The starting design was a 71-residue minibinder with a helix and three strands, modelled against a UpxY family transcription antiterminator from a Bacteroidales bacterium. All structures and outcomes here come from prediction, and no binding was measured.

Target sequence, possibly one domain of the protein: MPALQSLTNNKSGERRWYVARVGSCQEKKVAAGLAGRGVEHYLPVRREVRRWSDRRKVIDALVLPRYIFLHCTDTERLEVLSSDPKIRGFLSMDGVPSVVRDSEMEAFRRMVEQGSGVSVTSEPLAPGDRVRVLDGPLTGLECELVSVGAGRCLAVRLGLLGTATMDLDIQTVEKI

Starting binder sequence: MSRRMRKLLKEAKKIQKELVREKEKEGYAVLPKLKMVDEPDEQFIDIFLYLTDKKTGEKEIKRYILRPPPQ

This is the structural model for those sequences.
């Protein structure tokens, strides 16, 4: 027999960052649609310079294929989900949509803006210390310092999507 | 559309009517909408009910997910 699941609405008017899963190669189209609706969103892209036949092009390469973040109320999230067929759903656990904290999203955006070196893993990473970056292009960034194998990484938590990491190379951090 | 998903759609329409009736009895004006997701790795039907409370005018969206039986 088919299974019916009833989902509980969050009636708060608070705007939160939700994680939408979209169709393959539909990410930029979804972003354009959200812009047209006035829905705040973030599609993480990395600017890349590529050479082709002695020409140089700058392209926006996707950091996270098939995902886009929406900053909205729960009602707006459902309106978007019901009206845009390119959005397949929102990452959820037991009917509760995953939320990314505003501070984590800001840190993630800064990490992505600094170019290559950011990866996202769904593997569980043990909690680490809260730190502040003291030098380099990410000076002032507050995030988590986690262990990955024998190395250490700057980390931000992206809800059920997982954890964005960047290797801590020669940067100086302080525990906060 | 597969035979499995056609059967699910028929069931979804029946369930939609029942849910609308239930919410109308609870004092809501109801506008229903179905959305099908039929991908190799993900198959289900969303049932959305746009509710307006007739006494207060407050608006709410309820979401129900209808999944096919396991194969």
């Amino acid at each position: 027999m088919p299974a019916l699941q009833s989902l509980t609405n969050n009636k708060s008017g608070e705007r939160r960052w939700y994680v939408a899963r979209v169709g393959s190669c539909q990410e930029k189209k979804v972003a354009a649609g959200l812009a047209g609706r006035g829905v705040e969103h973030y599609l993480p892209v990395r600017r890349e310079v590529r050479r082709w036949s002695d020409r140089r092009k700058v392209i926006d390469a996707l950091v996270l294929p098939r995902y886009i973040f929406l900053h909205c109320t729960d009602t707006e999230r459902l309106e978007v989900l019901s009206s845009d067929p390119k959005i397949r759903g929102f990452l959820s656990m037991d009917g509760v949509p995953s939320v990314v904290r505003d501070s984590e999203m800001e840190a993630f955006r800064r990490m992505v803006e600094q170019g290559s070196g950011v990866s996202v893993t769904s593997e569980p990473l043990a909690p680490g210390d809260r730190v502040r970056v003291l030098d380099g292009p990410l000076t002032g960034l507050e995030c988590e310092l986690v262990s990955v194998g024998a190395g250490r990484c700057l980390a931000v938590r992206l809800g059920l999507l997982g954890t964005a990491t960047m290797d801590l190379d020669i940067q100086t951090v302080e525990k906060i | 559309m597969s035979r499995r998903m056609r059967k699910l759609l028929k069931e979804a329409k029946k369930i939609q009517k029942e849910l609308v009736r239930e919410k109308e009895k609870e004092g809501y004006a109801v506008l229903p909408k179905l959305k099908m997701v039929d991908e190799p790795d993900e198959q289900f039907i969303d049932i959305f009910l746009y509710l307006t409370d007739k006494k207060t005018g407050e608006k709410e969206i309820k979401r129900y997910i209808l999944r096919p039986p396991p194969q």

The binder's third strand ran alongside the target's N-terminal strand, where binder Arg63, Ile65 and Arg67 made backbone hydrogen bonds with target Leu7, Gln5 and Ala3. The face of the binder's sheet lay against a target helix carrying Leu78, Leu81 and Ser82. Acidic binder residues reached the target's Arg21 and Arg88, while the binder's helix rested on target Pro2 and Leu4. Each step below altered the best design so far.

## Step 1: Leu8→Ile + Phe48→Val

The Leu8→Ile + Phe48→Val variant was predicted to bind far less strongly than the starting design, and it was set aside. Leu8, in the binder's helix, had rested against target Pro2, and Phe48, on the second strand, had covered target Leu81 and Ser82. The variant could not be placed reliably on the target. Valine may be too small to replace the ring, and isoleucine's branching suits a helix less well than leucine's, so either substitution could have been responsible.

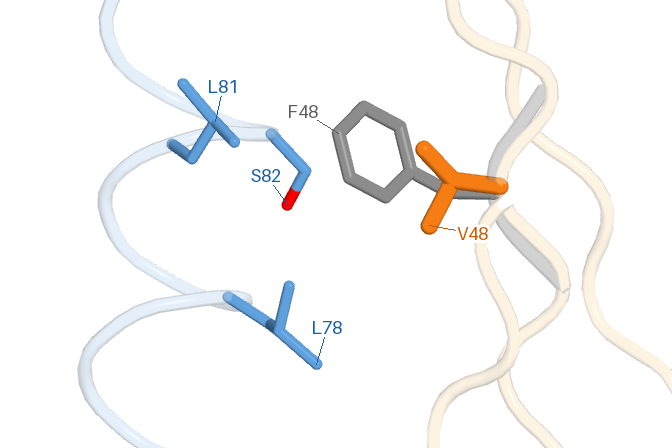
Phe48→Val overlaid on the earlier pose near target Leu78, Leu81 and Ser82, with the old side chain in gray, the new one in orange and target residues in blue. Dashes in these pictures mark polar contacts in a single prediction; the text counts only contacts that most of the models share.

## Step 2: Pro69→Glu

With Pro69→Glu introduced, predicted affinity held roughly steady, and proline stayed. In the binder's tail, Pro69 had nestled against target Met1 and Pro2. Glutamate still touched Met1 and added a hydrogen bond to its backbone, but gave up Pro2, which looked like an even trade.

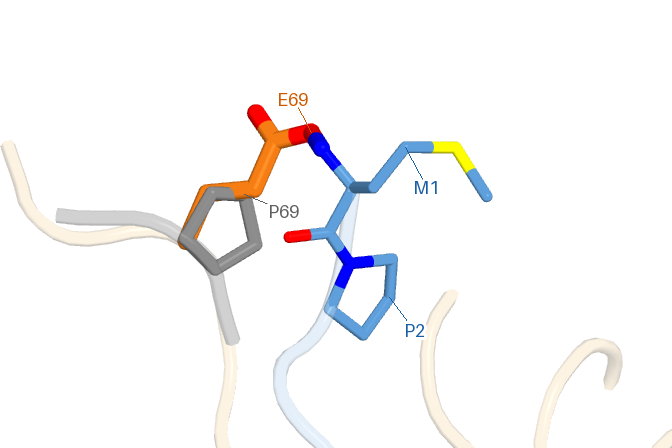
Pro69→Glu beside target Met1 and Pro2.

## Step 3: Lys33→Arg + Phe48→Tyr

The way I see it, Lys33→Arg + Phe48→Tyr was a large loss for predicted binding, and neither was kept. Lys33, on the binder's first strand, had hydrogen-bonded to the backbone of target Ser82, which Phe48 also touched. No trustworthy arrangement emerged for the variant. Both substitutions preserve the general chemistry but add bulk, so crowding against the target helix is plausible, though I cannot assign it to either one.

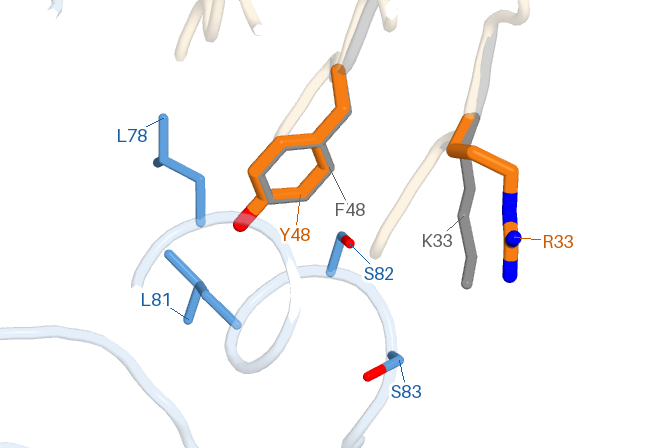
Lys33→Arg + Phe48→Tyr overlaid on the earlier pose, with target Leu78, Leu81, Ser82 and Ser83.

## Step 4: Ile61→Phe

The Ile61→Phe variant was expected to bind much more weakly than the best design so far, so isoleucine remained. On the binder's third strand, Ile61 had made a backbone hydrogen bond to target Asn9 and fitted against target Leu78 and Glu79. With phenylalanine, the complex had no dependable predicted structure. Both side chains are hydrophobic, which suggests a problem of shape: a long, rigid ring may not fit where the compact isoleucine did.

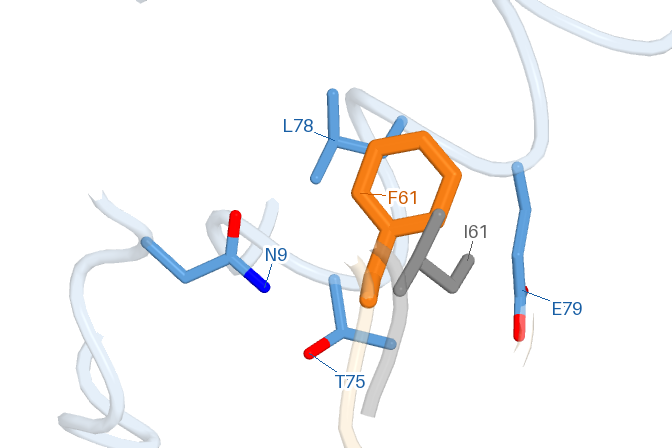
Ile61→Phe overlaid on the earlier pose among target Asn9, Thr75, Leu78 and Glu79.

## Step 5: Tyr64→Phe

After Tyr64→Phe, computed affinity was essentially unchanged, and tyrosine was retained. Either ring at this third-strand position lay against target Ser6. The tyrosine hydroxyl apparently added little to that contact.

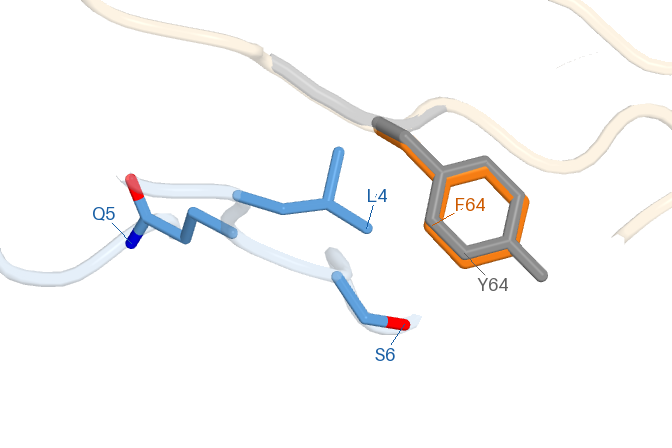
Tyr64→Phe next to target Leu4, Gln5 and Ser6.

## Step 6: Phe44→His

Phe44→His came out as a gain for predicted binding, and the variant became the best design so far. This residue on the binder's second strand only grazed target Arg88, both before and after, so the contacts did not explain the gain. Histidine is smaller and can form hydrogen bonds, which might suit a polar edge of the interface.

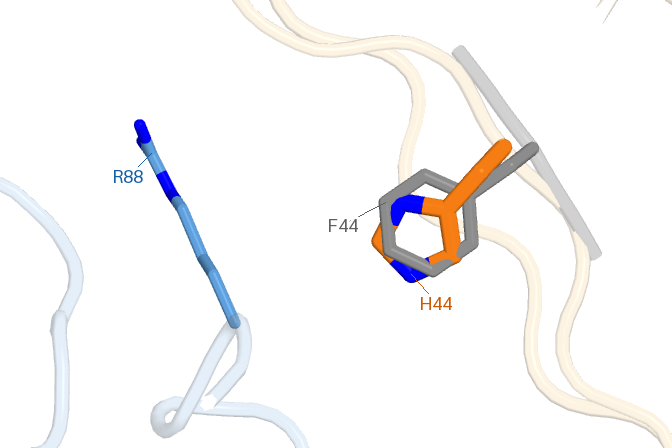
Phe44→His near target Arg88.

## Step 7: Arg63→Gln

The Arg63→Gln variant was predicted to bind far more strongly than the best design so far, and glutamine was carried forward alongside His44. On the binder's third strand, Arg63 had leaned on target Leu7, Leu78 and Leu81, but its positive charge sat close to target Arg77. Glutamine kept the backbone hydrogen bond to Leu7 and the packing with Leu7 and Leu78, while losing touch with Leu81. Being neutral, it also removed the pairing of like charges. Relief of that repulsion probably outweighed the lost packing.

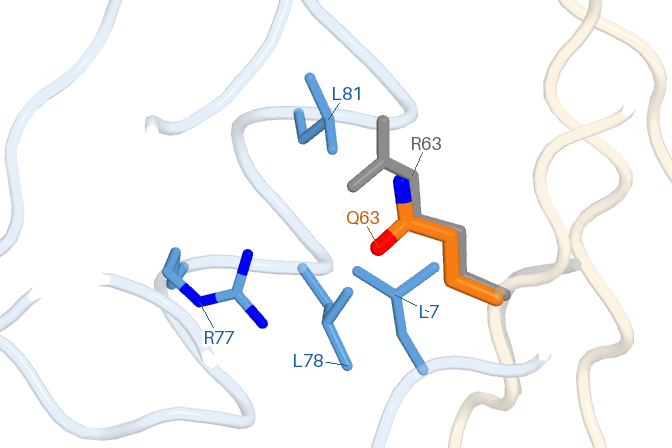
Arg63→Gln among target Leu7, Arg77, Leu78 and Leu81.

## Step 8: Lys10→Arg

With Lys10→Arg in place, modelled affinity hardly moved, and lysine stayed. Neither side chain at this position in the binder's helix made a lasting contact with the target, and the charge was the same, so little changed at the interface.

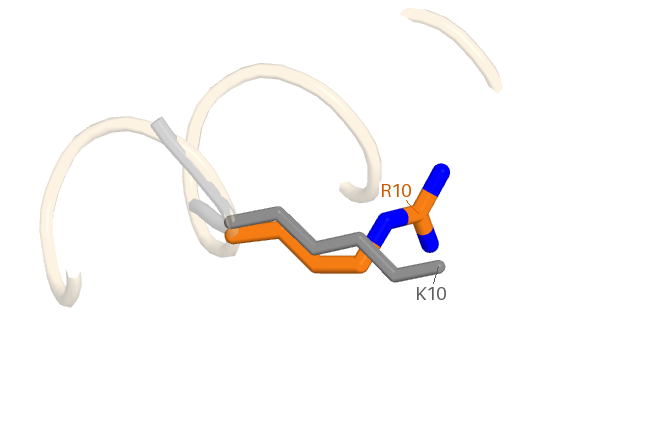
Lys10→Arg, with no target residue close enough to be drawn.

## Step 9: Phe48→Met + Glu60→Lys

I read Phe48→Met + Glu60→Lys as a heavy loss for predicted binding, and the pair was dropped. In the best design so far, binder Phe48 lay on target Leu81 and Ser82, and Glu60, on the third strand, formed a salt bridge with target Lys11. The variant's position on the target was too uncertain to interpret. Reversing the charge could have turned attraction into repulsion, while flexible methionine may have filled the ring's space poorly. Every Phe48 replacement had fared badly, but always with a second substitution, so its own share remained unknown.

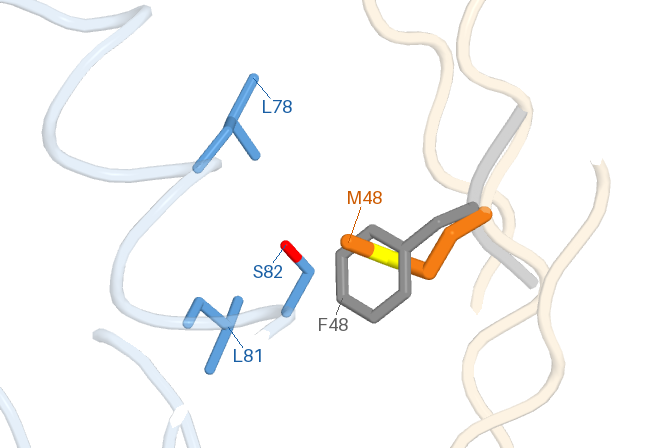
Phe48→Met overlaid on the earlier pose beside target Leu78, Leu81 and Ser82.

## Step 10: Ile47→Asp + Pro69→Phe

For Ile47→Asp + Pro69→Phe, predicted binding was far weaker than for the best design so far, and both were discarded. Binder Ile47, on the second strand, had just brushed target Leu4, whereas aspartate made no persistent contact. Phe69 touched target Met1 and Pro2 as proline had. Elsewhere, binder Lys62 came near the like-charged target Lys11. These shifts seem small for such a drop. Aspartate is a poor strand former and may have unsettled the binder's sheet, but it was not tried alone.

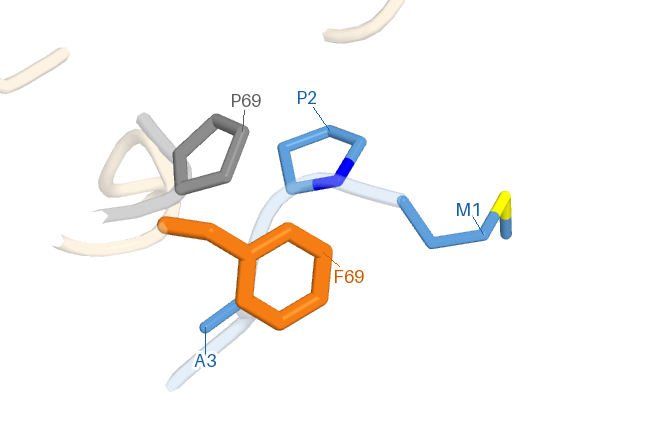
Pro69→Phe beside target Met1, Pro2 and Ala3.

## Step 11: Glu11→Met

Introducing Glu11→Met left the expected affinity about level, and glutamate was kept. From the binder's helix, Glu11 had scarcely reached target Pro2, while methionine settled against it. A nonpolar side chain suits a proline neighbor, yet the added contact brought no clear benefit, perhaps because binder Leu8, Leu66 and Pro69 already surrounded that residue.

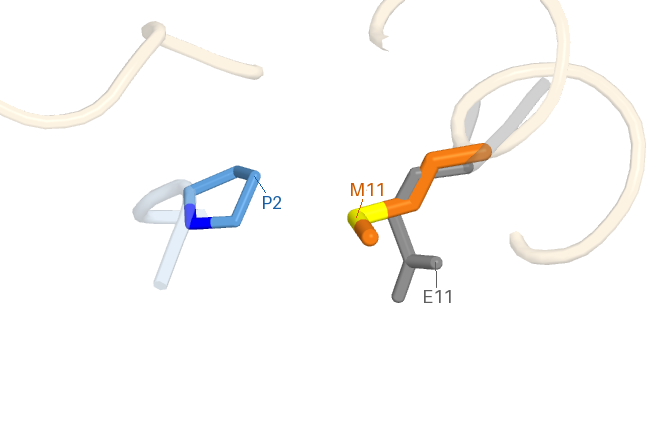
Glu11→Met next to target Pro2.

## Step 12: Glu39→Ile

To my eye, Glu39→Ile was a loss for predicted binding, and it was not adopted. On the binder's first strand, Glu39 had both lain against target Arg88 and formed a salt bridge with it. Isoleucine preserved only the packing. A purely hydrocarbon side chain offers arginine no polar partner, which may be why it suited this spot less well.

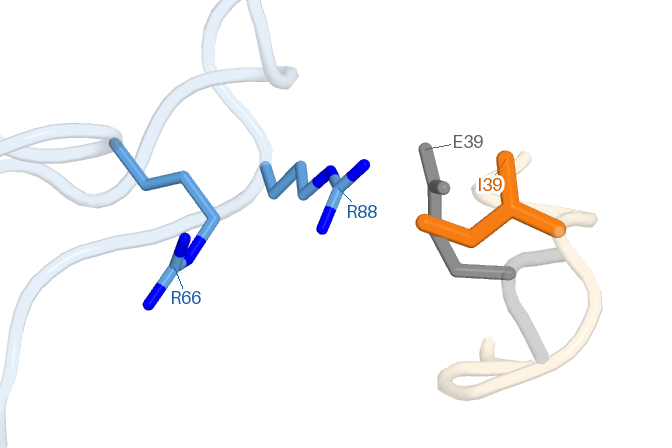
Glu39→Ile with target Arg66 and Arg88.

## Step 13: Tyr50→Ser

The Tyr50→Ser variant was computed to bind about as strongly as the best design so far, which remained in place. Tyr50, on the binder's second strand, had hydrogen-bonded to target Ser82, and the much shorter serine had no stable contact with the target. Meanwhile, binder Glu39 picked up a salt bridge with target Arg66. Either the tyrosine's hydrogen bond was worth little, or the new pairing offset its loss.

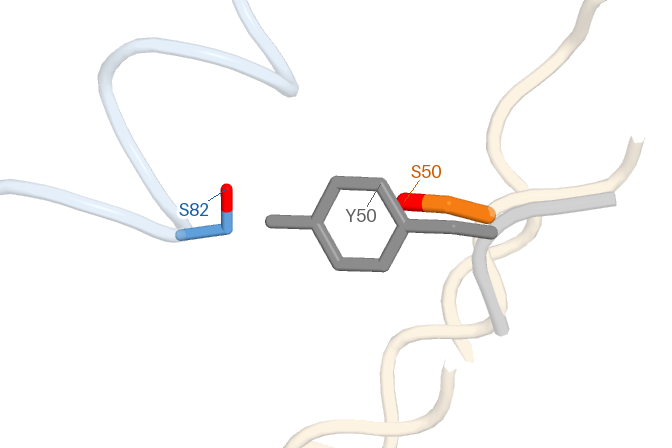
Tyr50→Ser near target Ser82.

## Step 14: Lys35→Leu

With Lys35→Leu introduced, predicted affinity fell sharply, so lysine stayed. From the binder's first strand, Lys35 had hydrogen-bonded to the backbone of target Leu81, Asp84 and Ile87, where the target helix gives way to a loop. Backbone carbonyls at the end of a helix make a natural site for a positively charged amino group. Leucine could only rest against target Ser82, and binder Pro69 also lost contact with target Pro2. Losing the lysine's polar anchor is the likeliest explanation.

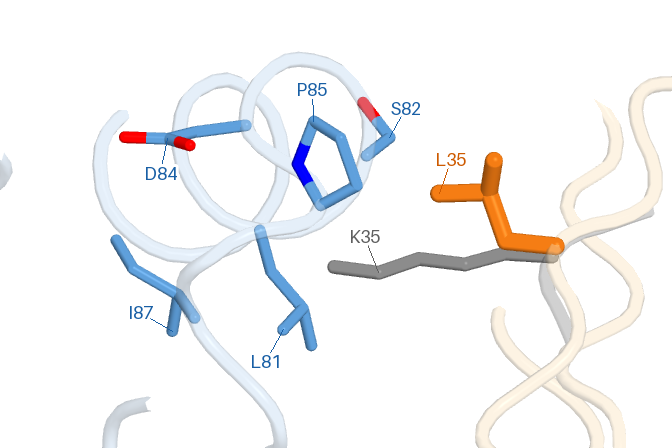
Lys35→Leu among target Leu81, Ser82, Asp84, Pro85 and Ile87.

## Step 15: Glu39→Gln + Arg67→Thr

As I see it, Glu39→Gln + Arg67→Thr was a gain for predicted binding, and both were carried forward. Binder Gln39 still lay against target Arg88, without the salt bridge. Binder Asp41 switched its salt bridge from target Arg21 to Arg88, while binder Glu42 paired with Arg21 and packed against Arg88. On the third strand, Thr67 kept the backbone hydrogen bond to target Ala3 but lost arginine's hydrogen bond to target Gln5.

Threonine favors strands, and glutamine, unlike isoleucine, remains polar beside an arginine. Either could have helped, and the credit cannot be divided. The result did suggest that a salt bridge from position 39 was dispensable, at least with neighboring acids engaging the arginines.

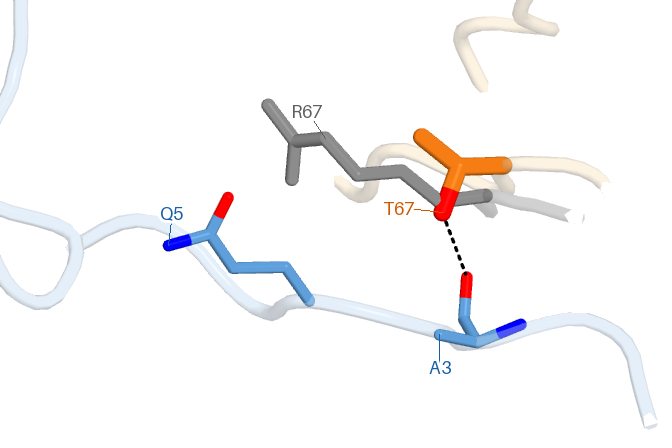
Arg67→Thr beside target Ala3 and Gln5.

## The final design

The best design overall carried Glu39→Gln + Phe44→His + Arg63→Gln + Arg67→Thr. It was predicted to bind far more strongly than the start, with a confidently modelled interface. In this complex, binder His44 hydrogen-bonded to the backbone of target Arg88, and binder Val37 packed against the same residue.

Final binder sequence: MSRRMRKLLKEAKKIQKELVREKEKEGYAVLPKLKMVDQPDEQHIDIFLYLTDKKTGEKEIKQYILTPPPQ

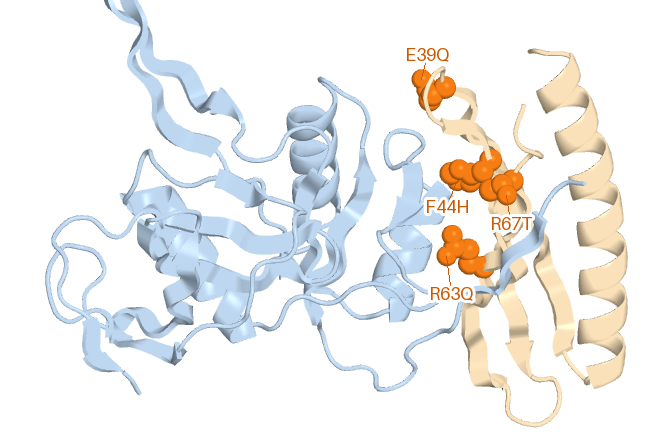
The whole final complex, with the target in pale blue, the binder in pale orange and side chains that differ from the start as orange spheres.

## What this target wants

The predictions favored a binder that pairs with the target's N-terminal strand through the backbone at positions 63, 65 and 67, then presents well-fitted side chains to the nearby helix. That meant a compact hydrophobic residue at 61, neutral glutamine at 63 and a lysine at 35 to reach the backbone at the helix's end. Phenylalanine at 48 looked worth keeping, although it was never changed alone. Around target Arg21 and Arg88, the favored design used acids at binder positions 41 and 42, with polar residues at 39 and 44.

The same predictions argued against a positive charge beside target Arg77, a bulky ring at binder position 61, and hydrocarbon side chains at 35 or 39. More tentatively, they discouraged a lysine facing target Lys11 and an aspartate at binder position 47. Positions 10, 11, 50, 64 and 69 each tolerated the substitution tried there alone, with no clear predicted gain.